# A nanobody against a DUF6916 domain

The binder covers a stretch of β-strands, the loops beside them and a short helical turn on a DUF6916 domain-containing protein from a Saprospiraceae bacterium. This surface mixes hydrophobic side chains with polar groups and exposed backbone. Every structure and outcome here is computed, and no affinity has been measured.

Target sequence: MNIATFQELVGQEFKVTFSEEHEYMLTLAKVLEGNPIPELELEPYTLEFIGDVDSPVYSQGSFVVNHEKLGDMTLFLIPRQPDKNGIYYDCIVS

Starting nanobody: QVQLQESGGGLVQAGGSLRLSCAASGNISDILFGGWYRQAPGKEREFVASIVFFHTTKYADSVKGRFTISRDNAKNTVYLQMNSLKPEDTAVYYCAVVWLDIEEPGQFTLYWGQGTQVTVSS

Modelled complex:
Amino acid sequence: MNIATFQELVGQEFKVTFSEEHEYMLTLAKVLEGNPIPELELEPYTLEFIGDVDSPVYSQGSFVVNHEKLGDMTLFLIPRQPDKNGIYYDCIVS
Amino acid sequence: QVQLQESGGGLVQAGGSLRLSCAASGNISDILFGGWYRQAPGKEREFVASIVFFHTTKYADSVKGRFTISRDNAKNTVYLQMNSLKPEDTAVYYCAVVWLDIEEPGQFTLYWGQGTQVTVSS
């Protein structure tokens, strides 16, 4: 999955299935380039997702994430400390 | 600082099995990438297997169906189960691990193990 694909989707909502009956819409707020790791042929980057401040905070894990243009993806989400603007998740893609 | 401890190598007869372990310790988050590479005498280091997060695995063609990579997040450990071993699998096996740097957001750090010898006799 190319970083440019997600860069075009900044500001859009993604449906995340944290568990059965626990689906939430998260907004893709940022796409952050990571350092390349050429020894492993990896070009990792980070997606920052933001959820509603009133939503539950889920522990890190791999979850199904859906977007209309991309379909279903299994992404590893890492929660960050929430603030008054929402609940943040970092997703590392390589 | 991160330290990797590889184990599980040794001498085995052709057709046998070994399980390599790569345990990570230090001030780090979970393993984001785990992989195994090997180097036989006089040859370049070559890819064997990798696991990205929990789900995405990748194997060199020469080991598909015989080797299985897995991980245990509770132990910060990556495993390589090697079955149906052949003399051509003889090599030093190195684990490679990528972690999210706790101190530098958005930065990923590659760590290599010291290597463990696997010798498959005919």

Residues are numbered sequentially along each chain, without an antibody numbering scheme. Each variant is made from, and compared with, the running best, which is initially the starting nanobody.

## CDR3 and the neighbouring loops

How do L100N and F108S, both in CDR3, affect predicted affinity? It decreases sharply. The binder's Phe108 originally rests against the target's Gly34, Pro44 and Ile92 and makes a backbone hydrogen bond to Asn35, while Leu100 grazes Ile92. The variant cannot be placed reliably on the target. Two polar replacements plausibly strip away hydrophobic contact, though their effects cannot be separated.

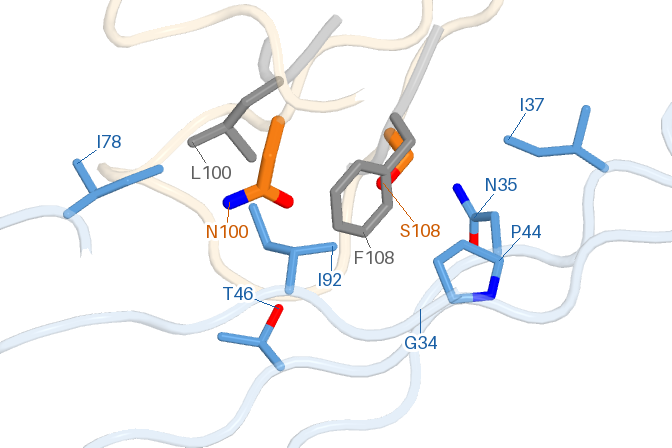
F108S and L100N near target Gly34, Asn35, Pro44 and Ile92, with old side chains gray, new ones orange and target residues blue. Here and below, any dashes link polar atoms that lie close in one sampled model; some don't hold up in repeat predictions, and the text doesn't count them.

Would the binder be expected to bind better or worse after F108A alone? Worse. Alanine keeps the backbone that bonds to target Asn35, yet no dependable binding geometry emerges. The missing ring, which spans target Gly34, Pro44 and Ile92, therefore seems to matter in itself.

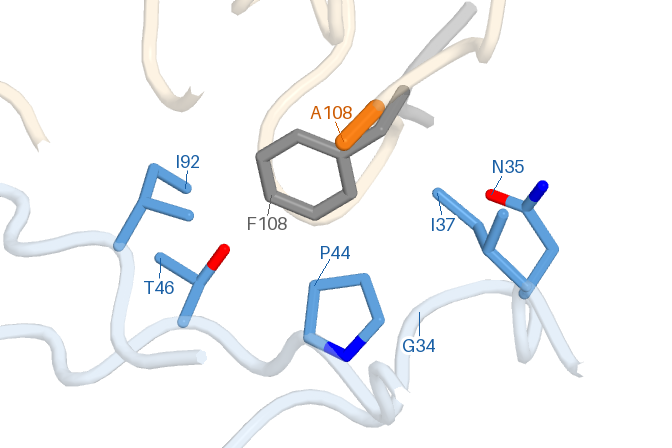
F108A beside target Gly34, Asn35, Pro44 and Ile92.

Can I order V52D with F108L without expecting to lose binding? No, predicted binding drops. Val52, in CDR2, only brushes target Ser94, and aspartate brings a charge there. Leucine keeps position 108 hydrophobic but lacks the flat ring. The variant's placement is uncertain, and either mutation could be responsible.

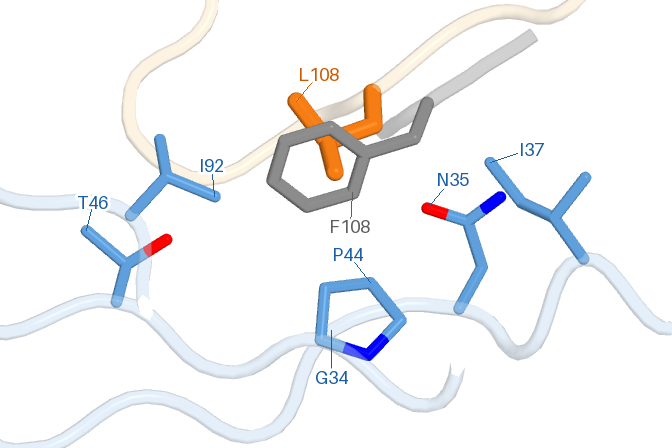
F108L near target Gly34, Pro44 and Ile92.

Are F33V and V52N likely to make the binder stickier? No, it is predicted to be less sticky. Phe33, in CDR1, lies against the target's Leu40 and Leu42, which a short valine may struggle to reach. However, asparagine also changes the light contact with target Ser94, and without a trustworthy model of the complex the cause stays open.

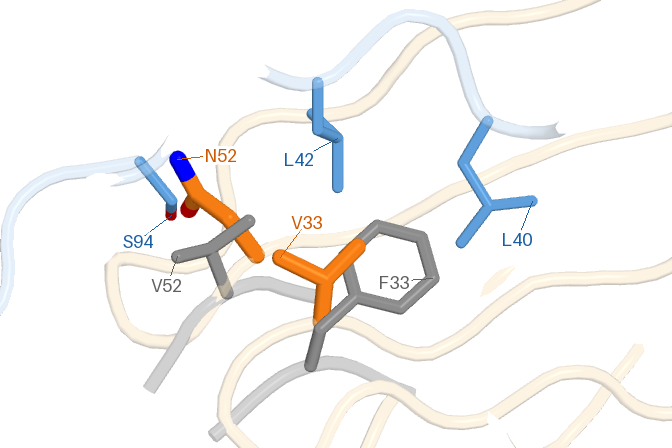
F33V and V52N with target Leu40, Leu42 and Ser94.

## CDR1 and CDR3 across the strands and helical turn

What does D30S, in CDR1, do to predicted affinity? It has no discernible effect. The binder's Asp30 hydrogen-bonds to target Gln60, whereas serine merely skims Gln60 and Phe76. That bond appears dispensable, perhaps because water can satisfy both partners. The starting nanobody remains the running best.

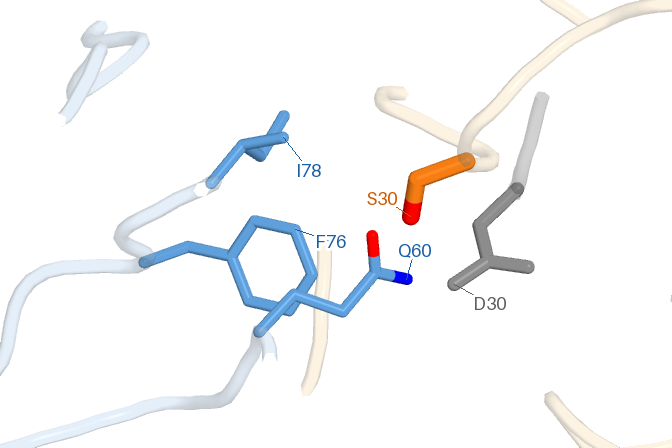
D30S near target Gln60, Phe76 and Ile78.

Should predicted binding be better or worse after F33Q with L110M? Much worse. Leu110, in CDR3, nestles against the target's Ile37, Glu39 and Leu40, and Phe33 shares the contact with Leu40. A polar glutamine and a flexible methionine may together loosen this patch, but the modelled complex is too uncertain to show how.

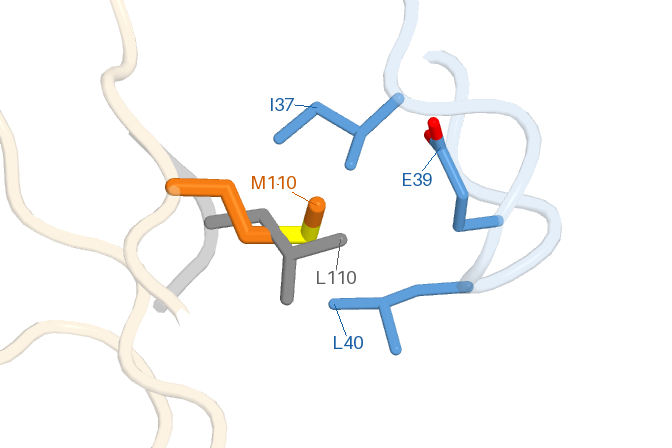
L110M beside target Ile37, Glu39 and Leu40.

Could I order F108T with L110N and expect to keep binding? No, predicted binding drops steeply. Threonine replaces the ring on target Pro44 and Ile92, and asparagine replaces the leucine on Ile37 and Leu40. No credible arrangement is found, consistent with small polar groups covering these greasy surfaces poorly.

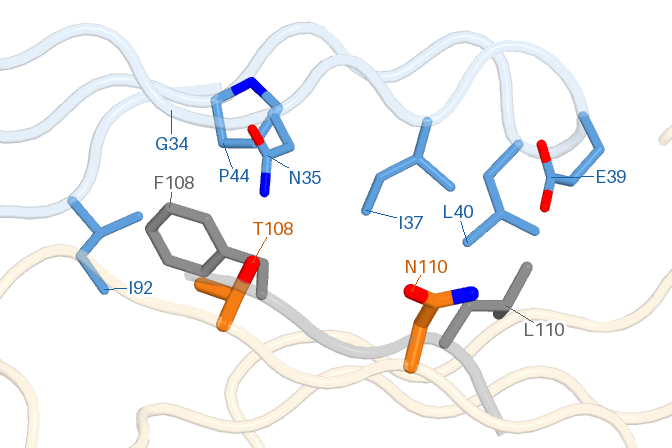
F108T and L110N with target Ile37, Leu40, Pro44 and Ile92.

Is F108P with L110F likely to give a stickier binder? No, a far less sticky one is predicted. Proline removes the ring beside target Pro44 and constrains the backbone that bonds to Asn35, while phenylalanine may crowd Ile37 and Leu40. With no reliable docking these remain guesses, but nonpolar character alone does not seem sufficient.

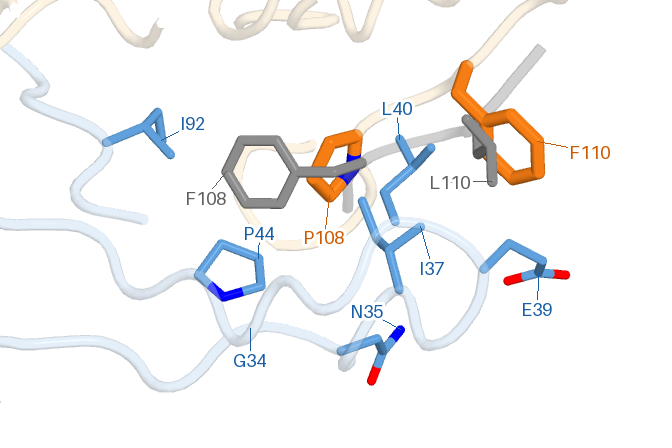
F108P and L110F near target Asn35, Ile37, Leu40 and Pro44.

How does predicted affinity respond to L32Q in CDR1 with G106L in CDR3? It stays about the same. Glutamine preserves the contact that the binder's Leu32 makes with target Ile92. Gly106 lightly touches target Glu33, Gly34, Asn35 and Thr46, while the new leucine leans on the target's own Leu32. The binder's framework Ala96 also meets target Leu40. These additions bring no net benefit, so neither mutation is kept.

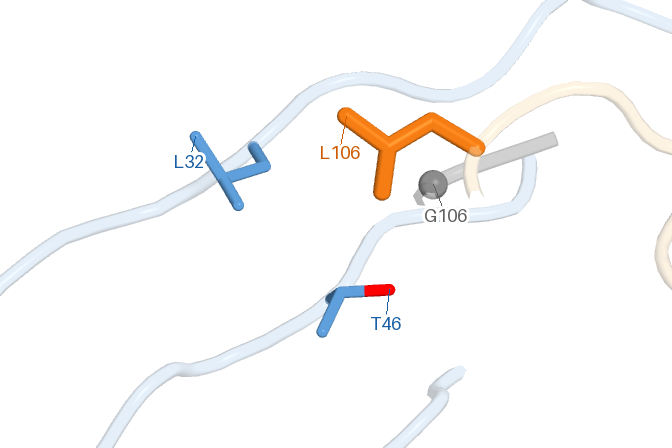
G106L beside target Leu32 and Thr46.

Would V98L with F108L be expected to bind better or worse? Considerably worse. Val98, in CDR3, sits against target Ile37, where a longer leucine might not fit, and position 108 again loses its ring beside Pro44 and Ile92. Both swaps look conservative, yet the binder finds no well-defined position.

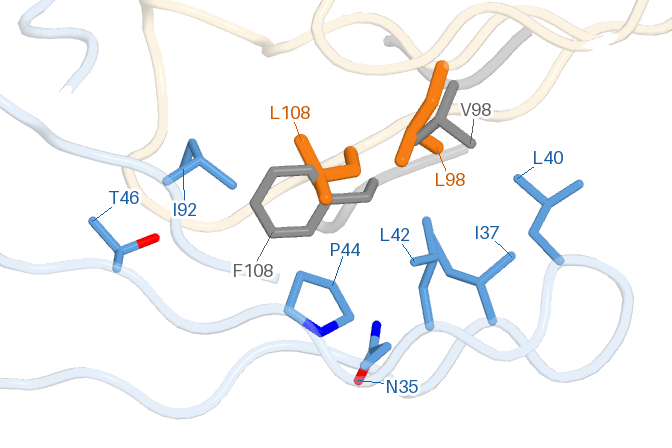
V98L and F108L with target Ile37, Pro44 and Ile92.

Can I order D30N with L32F without fearing a predicted loss? Yes, binding is expected to improve. Where the binder's Leu32 contacts target Ile92, phenylalanine also reaches Pro44 and Ser94. Asn30 gives up aspartate's hydrogen bond and only grazes target Gln60 and Ile78. The broader ring is a plausible source of the gain, although neither mutation is tested alone. Both enter the running best.

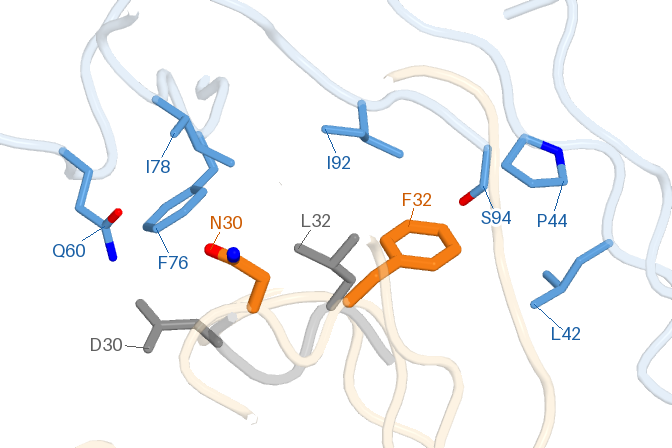
D30N and L32F near target Pro44, Gln60, Ile78, Ile92 and Ser94.

## CDR2 and the region around target Phe76

Is F53G, in CDR2, likely to make the binder stickier? Yes, it is predicted to be stickier. Phe53 lies on target Phe76 and Ile92, while glycine hardly reaches Ser62 and Phe76. Its neighbours gain, however: the binder's Phe32 now meets target Phe76, and Phe54 contacts Gly61 and forms a backbone hydrogen bond to Ser62. Less bulk and a more flexible backbone may let the loops settle closer. F53G is carried forward.

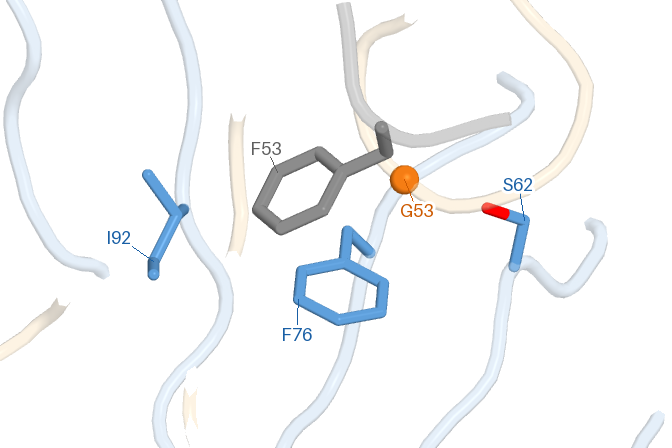
F53G with target Ser62, Phe76 and Ile92.

What effect do F33Y and F54L have on predicted affinity? It increases. Tyr33 keeps phenylalanine's contacts with target Leu40 and Leu42. Leu54 likewise keeps those with Gly61 and Phe76, along with the backbone bond to Ser62. The new interactions come from the binder's framework Asn73, whose backbone and side chain hydrogen-bond to target Gln60. A small repositioning may explain this, but neither mutation can claim it alone. The pair joins the running best.

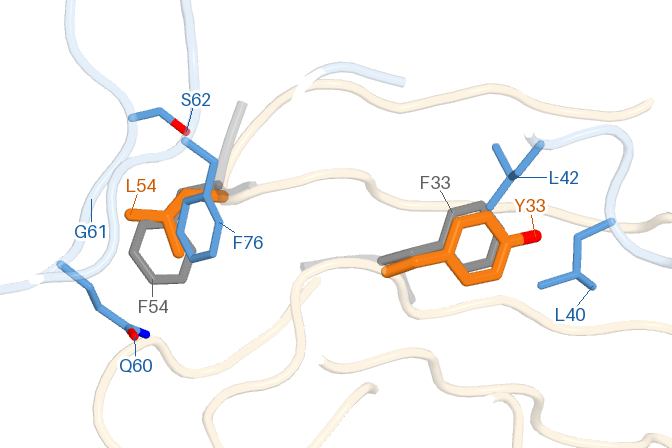
F33Y and F54L near target Leu40, Leu42, Gly61, Ser62 and Phe76.

## CDR3 and CDR2 against the strands

Would L100W be predicted to bind better or worse? Worse. In the running best, Leu100 fits against target Asp90 and Ile92. Tryptophan keeps Ile92 but trades Asp90 for Ile78, and the binder's Gly106 gains a backbone-to-backbone bond with target Asn35. Meanwhile, the binder's Asn30 loses its packing against Gln60, Asn73 loses its backbone bond to that residue, and Phe108 leaves target Tyr45. The bulky indole seems to shift the wider interface, and Leu100 stays.

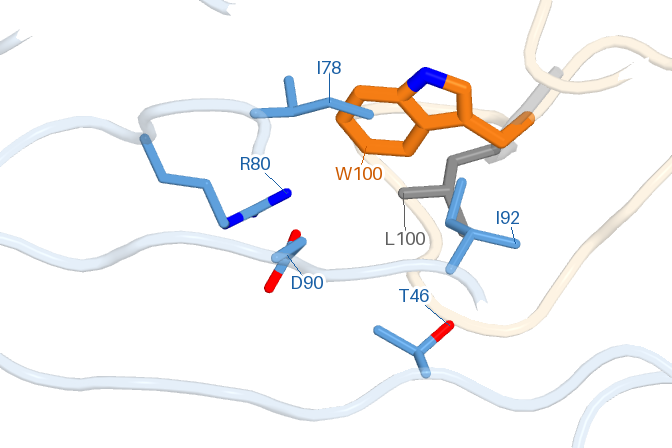
L100W among target Ile78, Asp90 and Ile92.

Can I order F108L by itself and expect binding to hold? No, predicted binding falls heavily. Leucine retains target Pro44 and Ile92 but loses Gly34, Tyr45 and the backbone bond to Asn35. The binder's Phe32 slips from target Pro44 and Phe76 toward Ser94, and Leu54 loses its bond to Ser62. The ring at 108 appears to seat the other loops as well as its own, and it is retained.

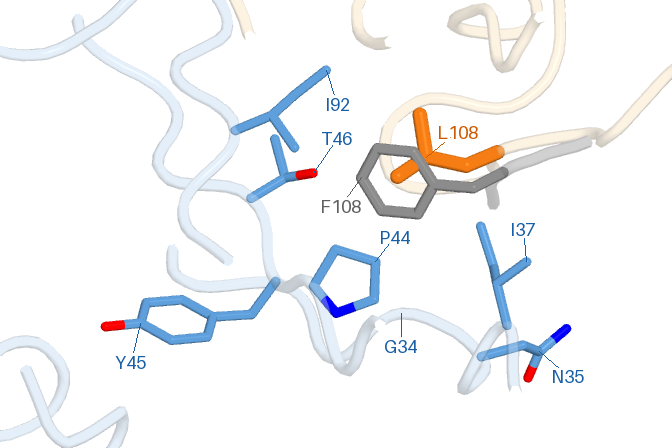
F108L beside target Gly34, Asn35, Pro44, Tyr45 and Ile92.

Is L54N likely to make the binder stickier? No, the prediction is for weaker binding. Leu54 covers target Gly61 and Phe76 and bonds to Ser62 through its backbone, while asparagine makes only glancing contact with them. The binder's Asn73 also loses hydrogen bonds to target Gln60, although Phe32 picks up Ser94. A hydrophobic side chain, whether leucine or the earlier phenylalanine, probably suits target Phe76 better than an amide does.

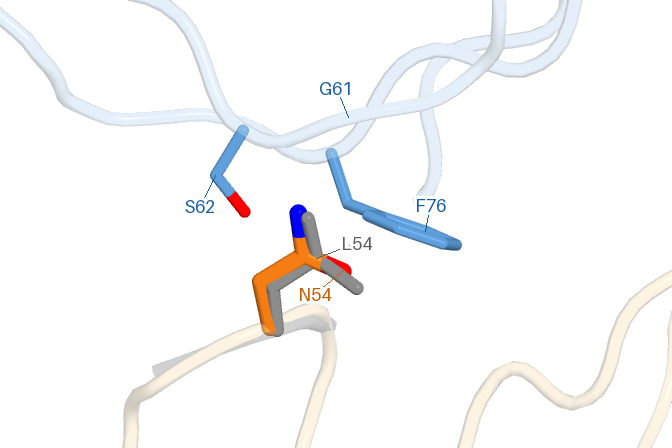
L54N near target Gly61, Ser62 and Phe76.

## The whole interface

The best design carries D30N, L32F, F33Y, F53G and F54L. It is predicted to bind far better than the starting nanobody, with moderate confidence in its modelled interface.

Final nanobody: QVQLQESGGGLVQAGGSLRLSCAASGNISNIFYGGWYRQAPGKEREFVASIVGLHTTKYADSVKGRFTISRDNAKNTVYLQMNSLKPEDTAVYYCAVVWLDIEEPGQFTLYWGQGTQVTVSS

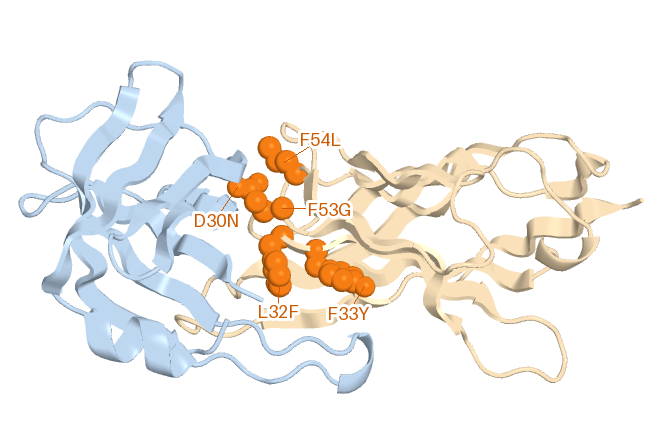
The final complex, with the target pale blue, the binder pale orange and side chains that differ from the start as orange spheres.

The predictions favor hydrophobic cover centred on target Pro44, Phe76 and Ile92. Phenylalanine at binder position 108 has the clearest support, since every variant replacing it fares worse. Around it, they favor phenylalanine at 32, leucine at 54 and 100, and glycine at 53, where a ring seems to obstruct its neighbours.

Over target Ile37, Leu40 and Leu42, they favor an aromatic residue at binder position 33 with Val98 and Leu110, although these positions are only changed in pairs. The unmutated framework residues Tyr37 and Trp112 also cover target Leu40. At the polar edge, the binder's Asn30 and Asn73 hydrogen-bond to target Gln60 in the final model, though position 30 also tolerates serine.

The predictions argue against shrinking the binder's Phe108, enlarging Leu100 to tryptophan, or putting a polar amide at position 54.